Side-chain swaps in a minibinder against a Hamadaea STAS domain

The target was a STAS domain-containing protein from Hamadaea, with the sequence MTPSDFEAWSVAGPDGEVTVFLRGELDLSAGGRARQALLGAITRGGGHLIVDVSNLAFIDATGVRDLMTAQLAAEAAGQPMRVIGAQGIVATVLRLLQFVDDADASSVPPQPPARRRGSS

The starting design was a 70-residue minibinder with the sequence SESVYVVLYIAMKEIVSKAKSMSDEEIEEEIDRKIDYLKEVAKRRGVDPEEIVSLFREDIRILIKIARQN

Structure prediction before any mutation:
């Protein structure tokens, strides 16, 4: 078992919701496992698809494409999809490539704010 | 201006949104038109056209399949 292993798994929730967890480094070495987990969750779905990347340490253009493909697949299946938990370099990459993912940007997931920014 | 990856995303989305209403022949014609378009965009932006087209080919078939099954 290697420490650089990428993992993807899903957990079924209420009302047809599925959460796909991505852990490790999402790049070419992931071997399509993220794509397979995401598409598998979509084909079973009917509710919201949540992609939790809070344990994702790294993502490159290959990984962003996997998320784009999943977004289009979810839309084609009539399922809302959102990505949550982006941190560090992953948040930076996803933010820089928002112009690539802007079709999905208007779907802001409901999250309790940890801290109000607008107290200015 | 848009990146070539935004153009790629939009090209795929346009086919997928119509996939249920199109025949197999019409889908093949749309794929061919989008490939020609993506090559032109890639050339204008200094990106390898074959790289962008290969990404499109990898994904477009599974996306169409999902759209037609739902």

The site was a largely helical surface of the target, where Arg35, Arg65 and Thr69 offered polar partners beside a nonpolar stretch of Met68, Leu72, Ala73, Ala76 and Ala77. The binder met it with its first and third helices. All swaps were made in the binder, and each variant was built on and compared with the running best, initially the starting design. The structures and binding outcomes were computational estimates, and none was measured.

Y9D+I66L scored far below the starting design, and no reliable binding mode was found. Binder Tyr9 had rested on target Met68 and Leu72, and binder Ile66 on target Ala76 and Ala77. A carboxylate would suit that nonpolar surface poorly, although the two swaps were not separated.

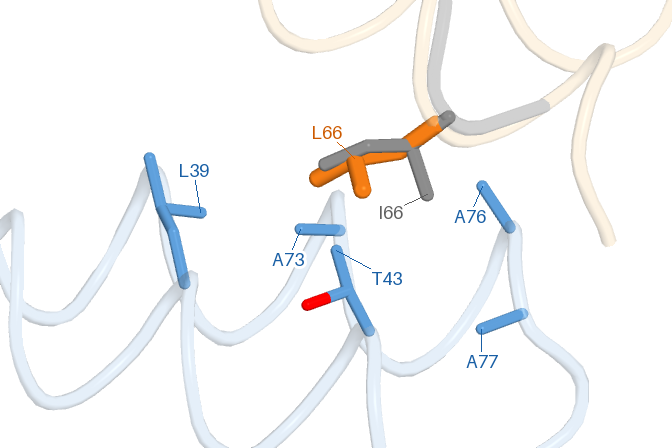
I66L overlaid on the earlier pose near target Ala73, Ala76 and Ala77, with the old side chain gray, the new one orange and target residues blue. Only one of the repeated predictions is pictured each time, with dashes for its possible hydrogen bonds; the text counts only contacts that most of the models share.

L63F+A67G was a poorer predicted binder, with an uncertain placement. In the third helix, Leu63 had fitted against target Thr69, Leu72 and Ala73, while Ala67 only grazed target Ala76. The ring may have crowded the interface, or glycine may have loosened the helix.

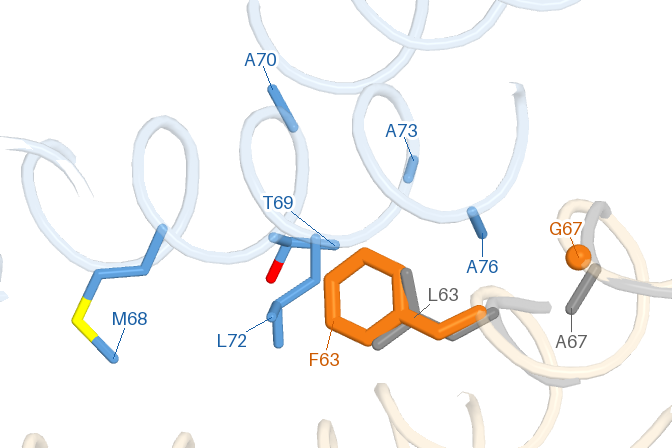
L63F+A67G overlaid on the earlier pose near target Thr69, Leu72, Ala73 and Ala76.

With E2L, predicted affinity rose. Glu2, at the start of the first helix, had no lasting partner, whereas leucine packed against target Ala61, plausibly extending the hydrophobic interface. This variant became the running best.

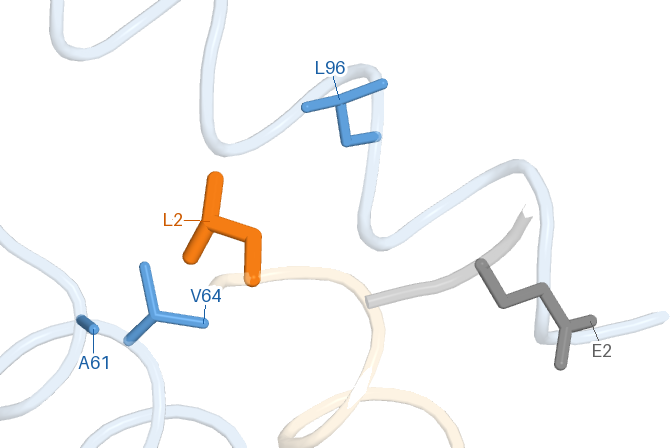
E2L near target Ala61, Val64 and Leu96, with the old binder overlaid on the new pose.

V16A reduced predicted binding. Val16 in the first helix had lain against target Ala76, and alanine seemed too short to reach it. A new contact between binder Ile66 and target Ala73 did not compensate.

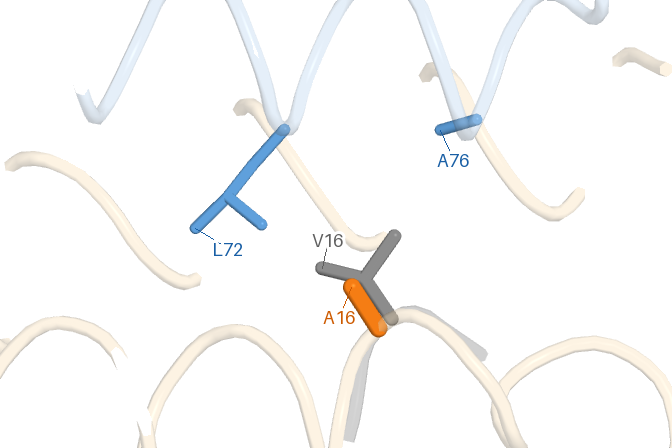
V16A beside target Leu72 and Ala76.

For K13R+D59N+A67L, predicted affinity fell sharply and the complex could not be modelled with confidence. Binder Lys13 had touched target Leu72 and paired with Glu75, and binder Ala67 had met target Ala76. Binder Asp59 had formed salt bridges with target Arg35 and Arg65 and a hydrogen bond to Thr69. Neutral asparagine cannot form salt bridges, making it a likely but unproven cause.

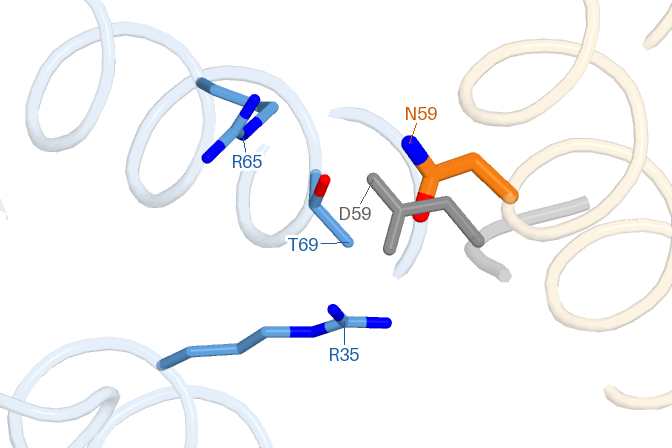
D59N among target Arg35, Arg65 and Thr69.

V7A+Y9F+L55E scored below the running best. Binder position 7 stayed clear of the target, Phe9 kept the packing on target Met68 and Leu72, and Glu55 lay against target Arg65 as leucine had. The contacts did not explain the loss.

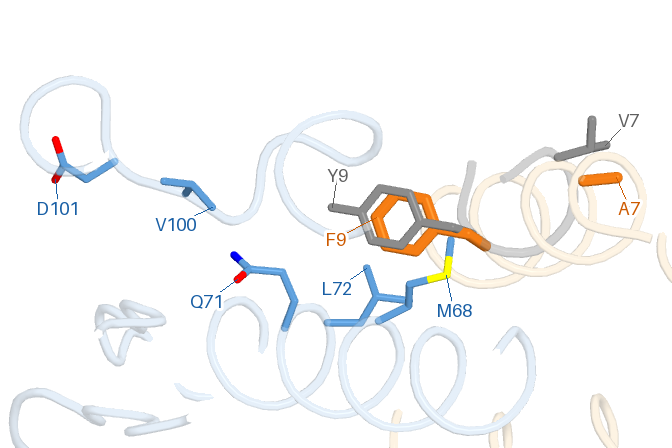
Y9F and V7A, shown with target Met68, Leu72 and Val100.

S17T+E51K+L55E was a far better predicted binder and became the running best. Binder positions 17 and 51 made no steady contact before or after. Glu55, in the third helix, kept leucine's packing on target Arg65 and this time added a salt bridge, while binder Ile66 gained target Ala73. The charge pair may have helped, but L55E had also been in the preceding, poorer variant, so credit belonged to the combination.

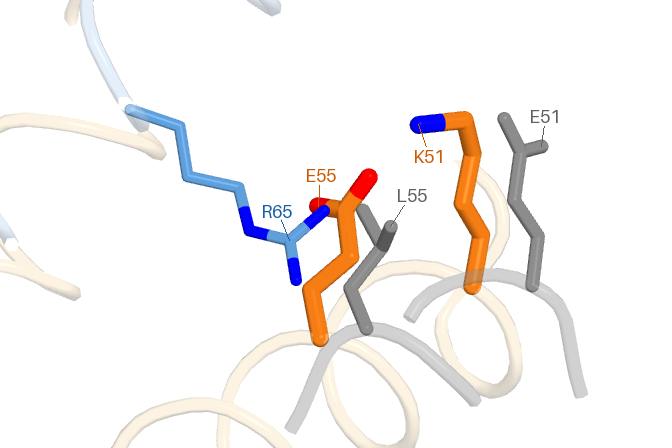
L55E and E51K, shown with target Arg65.

L63F alone greatly reduced predicted binding and left no dependable pose. With no accompanying glycine, the loss could be assigned to the phenylalanine. The space that binder Leu63 filled against target Thr69, Leu72 and Ala73 apparently could not accommodate a rigid ring.

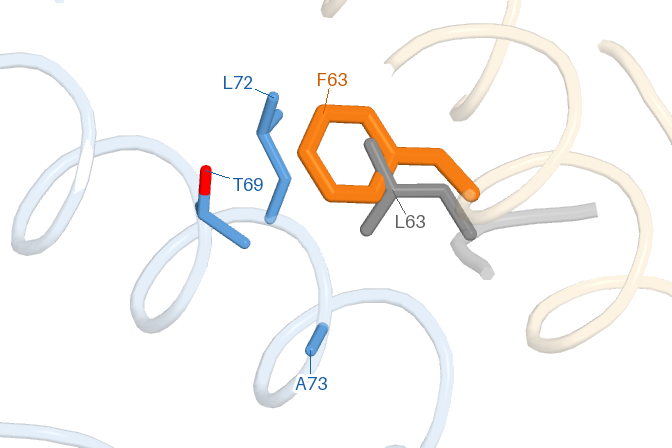
L63F against target Thr69, Leu72 and Ala73.

Y5R was expected to reduce affinity greatly. Tyr5 in the first helix had packed on target Ala61 and Arg65, but arginine only brushed these and Met68. It probably gave up the ring's flat packing surface while bringing like charges together.

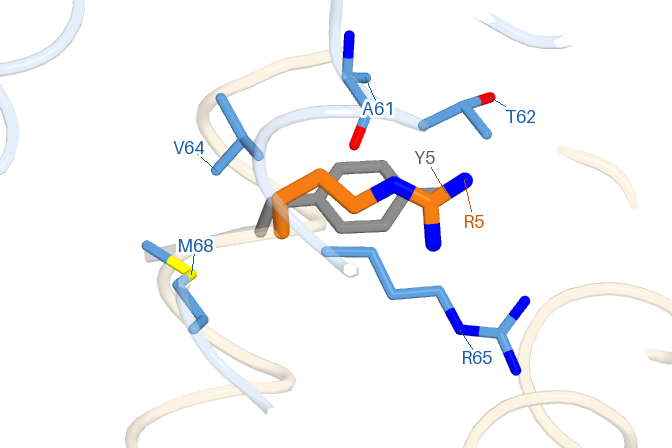
Y5R near target Ala61, Arg65 and Met68.

Y5W also scored far below the running best. Tryptophan still lay on target Arg65 but lost the tyrosine's contact with target Ala61. Aromatic character was thus insufficient, and the size or shape of the ring seemed to matter.

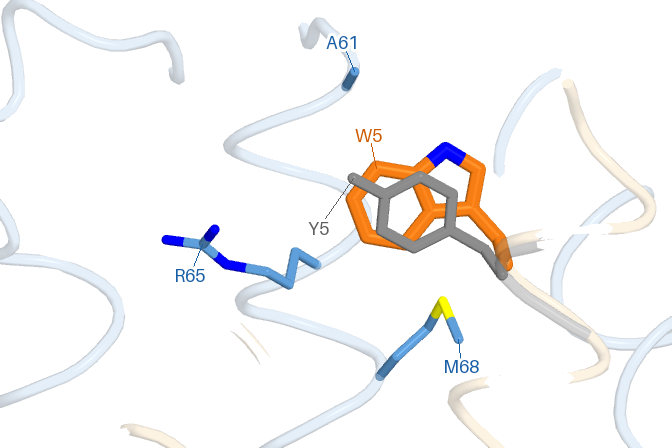
Y5W near target Ala61, Arg65 and Met68, with the old binder overlaid on the new pose.

Y9F left predicted binding essentially unchanged and was not kept. Phenylalanine covered target Met68 and Leu72 just as tyrosine had, suggesting that the ring did the work and the hydroxyl added little.

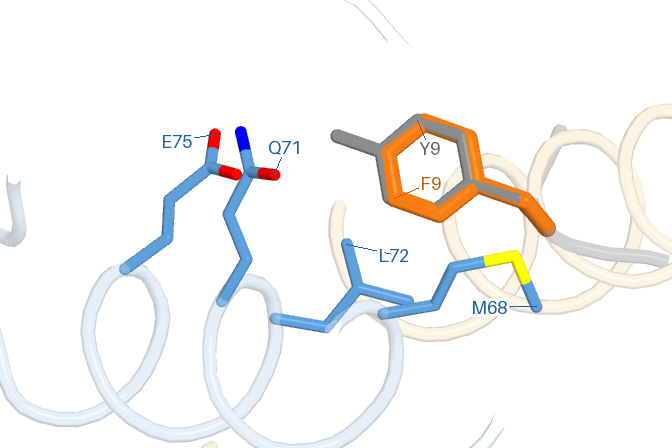
Y9F beside target Met68 and Leu72.

With D59A, predicted affinity fell steeply and no credible pose remained. A methyl group could replace neither the aspartate's salt bridges to target Arg35 and Arg65 nor its hydrogen bond to Thr69. This single swap marked binder Asp59 as a likely anchor.

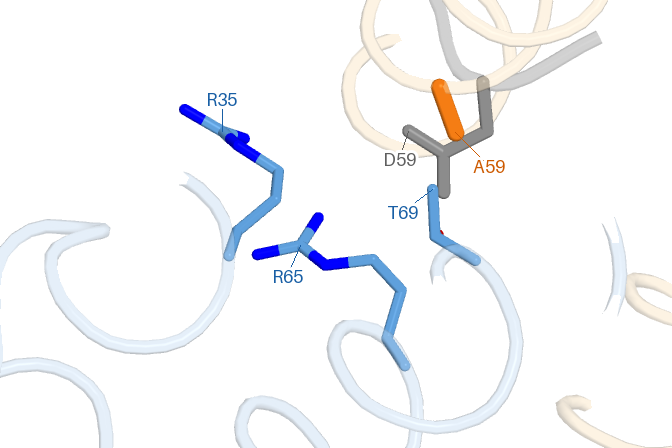
D59A among target Arg35, Arg65 and Thr69.

Y5I+D59W was a much poorer predicted binder, again without a reliable placement. It removed both the binder ring lying on target Ala61 and Arg65 and the carboxylate between target Arg35 and Arg65. Losing that charge could have sufficed, so isoleucine's effect remained unknown.

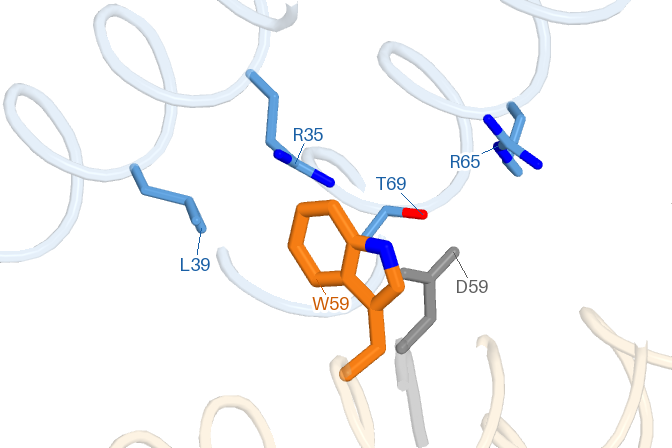
D59W near target Arg35, Leu39, Arg65 and Thr69.

V16I scored about level with the running best and was set aside. In this background, binder Val16 only skimmed target Leu72 and Ala76, and isoleucine skimmed Ala76 alone. The extra carbon apparently found nothing useful to fill.

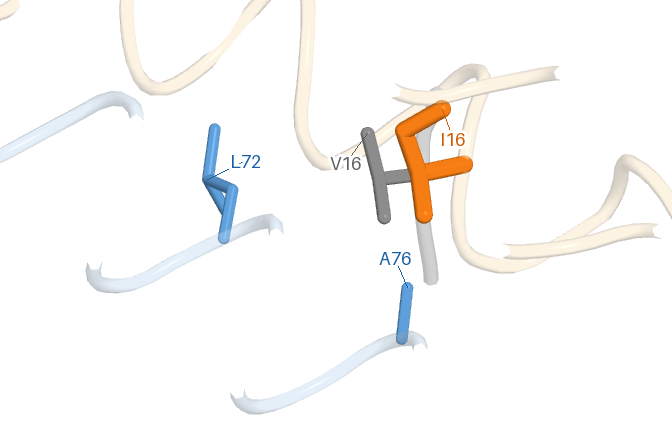
V16I beside target Leu72 and Ala76.

L63D+A67G strongly reduced predicted binding, leaving the binder's position unresolved. Aspartate put a charge where binder Leu63 had packed on target Thr69, Leu72 and Ala73, and burying it would probably be costly. Glycine, replacing an alanine that scarcely reached target Ala76, may have contributed.

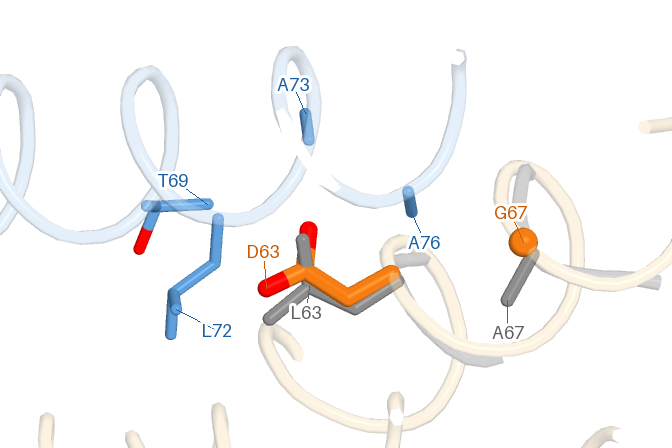
L63D+A67G overlaid on the earlier pose near target Thr69, Leu72, Ala73 and Ala76.

L8M+K13R improved predicted binding and was carried forward as the running best. In the first helix, Met8 reached target Arg65, where leucine had made no steady contact. Binder Arg13 kept lysine's packing on target Leu72 but formed its salt bridge with Asp104 instead of Glu75. Either flexible side chain could have supplied the gain.

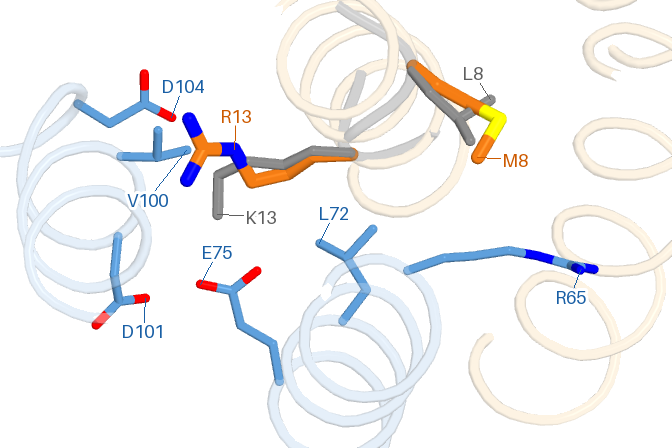
K13R and L8M near target Arg65, Leu72, Glu75 and Asp104, with the old binder overlaid on the new pose.

Predicted affinity fell with R13H+L63I. Binder His13 still touched target Leu72 but traded the salt bridge to Asp104 for a hydrogen bond to Glu75. Binder Ile63 retained all of leucine's partners. The lost charge pair was the more visible explanation, though isoleucine's different branching could also have mattered.

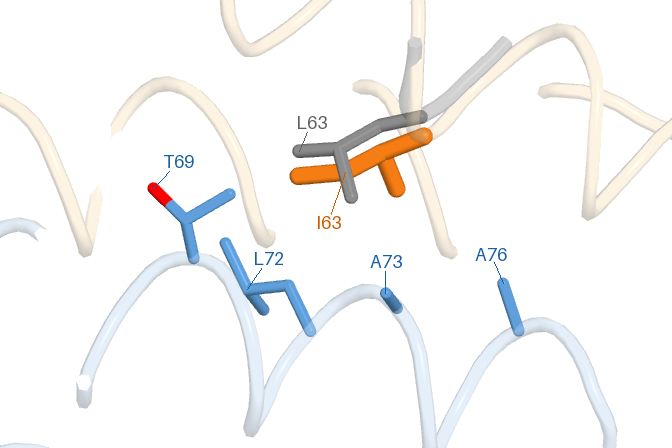
L63I against target Thr69, Leu72 and Ala73.

E14D made no appreciable difference to predicted binding and was not retained. Neither acid at this first-helix position held a contact with the target, so shortening it had little to disturb.

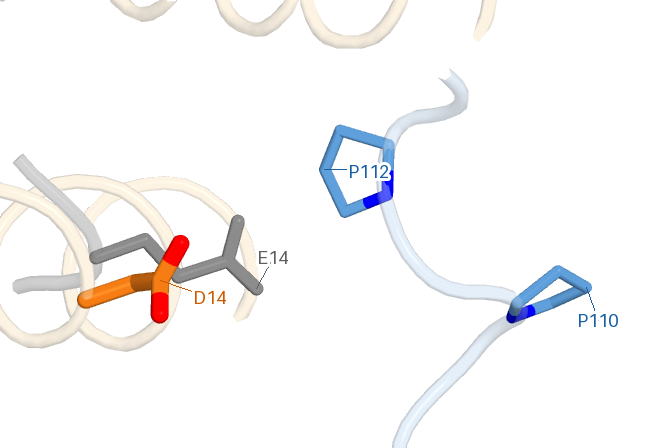
E14D, shown with target Pro110 and Pro112.

D59E scored far below the running best. Glutamate preserved the salt bridges to target Arg35 and Arg65 and the hydrogen bond to Thr69. However, binder Glu58 lost its salt bridge to target Arg65, and binder Ile66 lost target Ala73. The longer side chain may have satisfied its own partners by displacing the third helix.

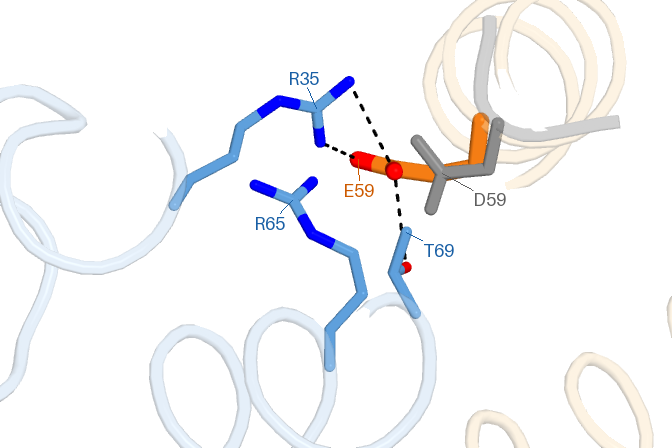
D59E among target Arg35, Arg65 and Thr69.

The best design overall carried E2L+L8M+K13R+S17T+E51K+L55E. It was a far better predicted binder than the starting design and had a confidently modelled interface. Its sequence was SLSVYVVMYIAMREIVTKAKSMSDEEIEEEIDRKIDYLKEVAKRRGVDPEKIVSEFREDIRILIKIARQN

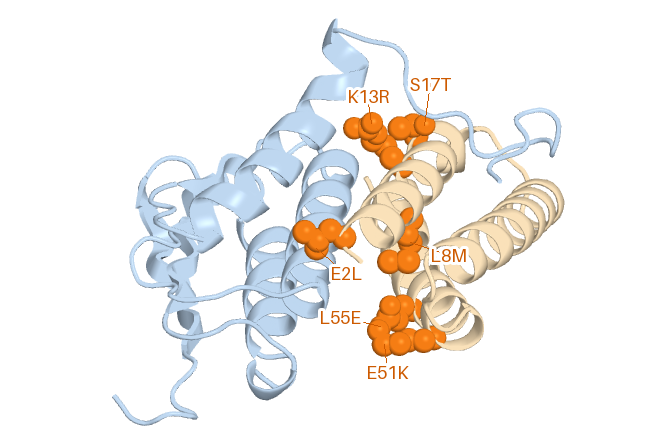
The final complex, with the target pale blue, the binder pale orange and side chains that differ from the start as orange spheres.

The predictions favored a binder that surrounded target Arg65 with acids and packing side chains. Aspartate at binder position 59, which also engaged target Arg35 and Thr69, seemed to need both its charge and its short reach. Binder Glu55 and Glu58 added salt bridges to Arg65, while binder Tyr5 and Met8 packed against it. On the nonpolar surface, the models favored leucine at binder position 2 against target Ala61 and Val64, tyrosine or phenylalanine at 9 over target Met68 and Leu72, valine or isoleucine at 16, and leucine at 63. Binder Ile66 covered target Ala73, Ala76 and Ala77, and binder Arg13 usefully combined packing on target Leu72 with a salt bridge to Asp104, although neither was tested in isolation.

The predictions argued against replacing binder Asp59, even with glutamate, and against arginine or tryptophan at position 5, alanine at 16 and phenylalanine at 63. Acids at binder positions 9 and 63, facing the nonpolar stretch, also appeared unfavorable, though they were tried only alongside other swaps.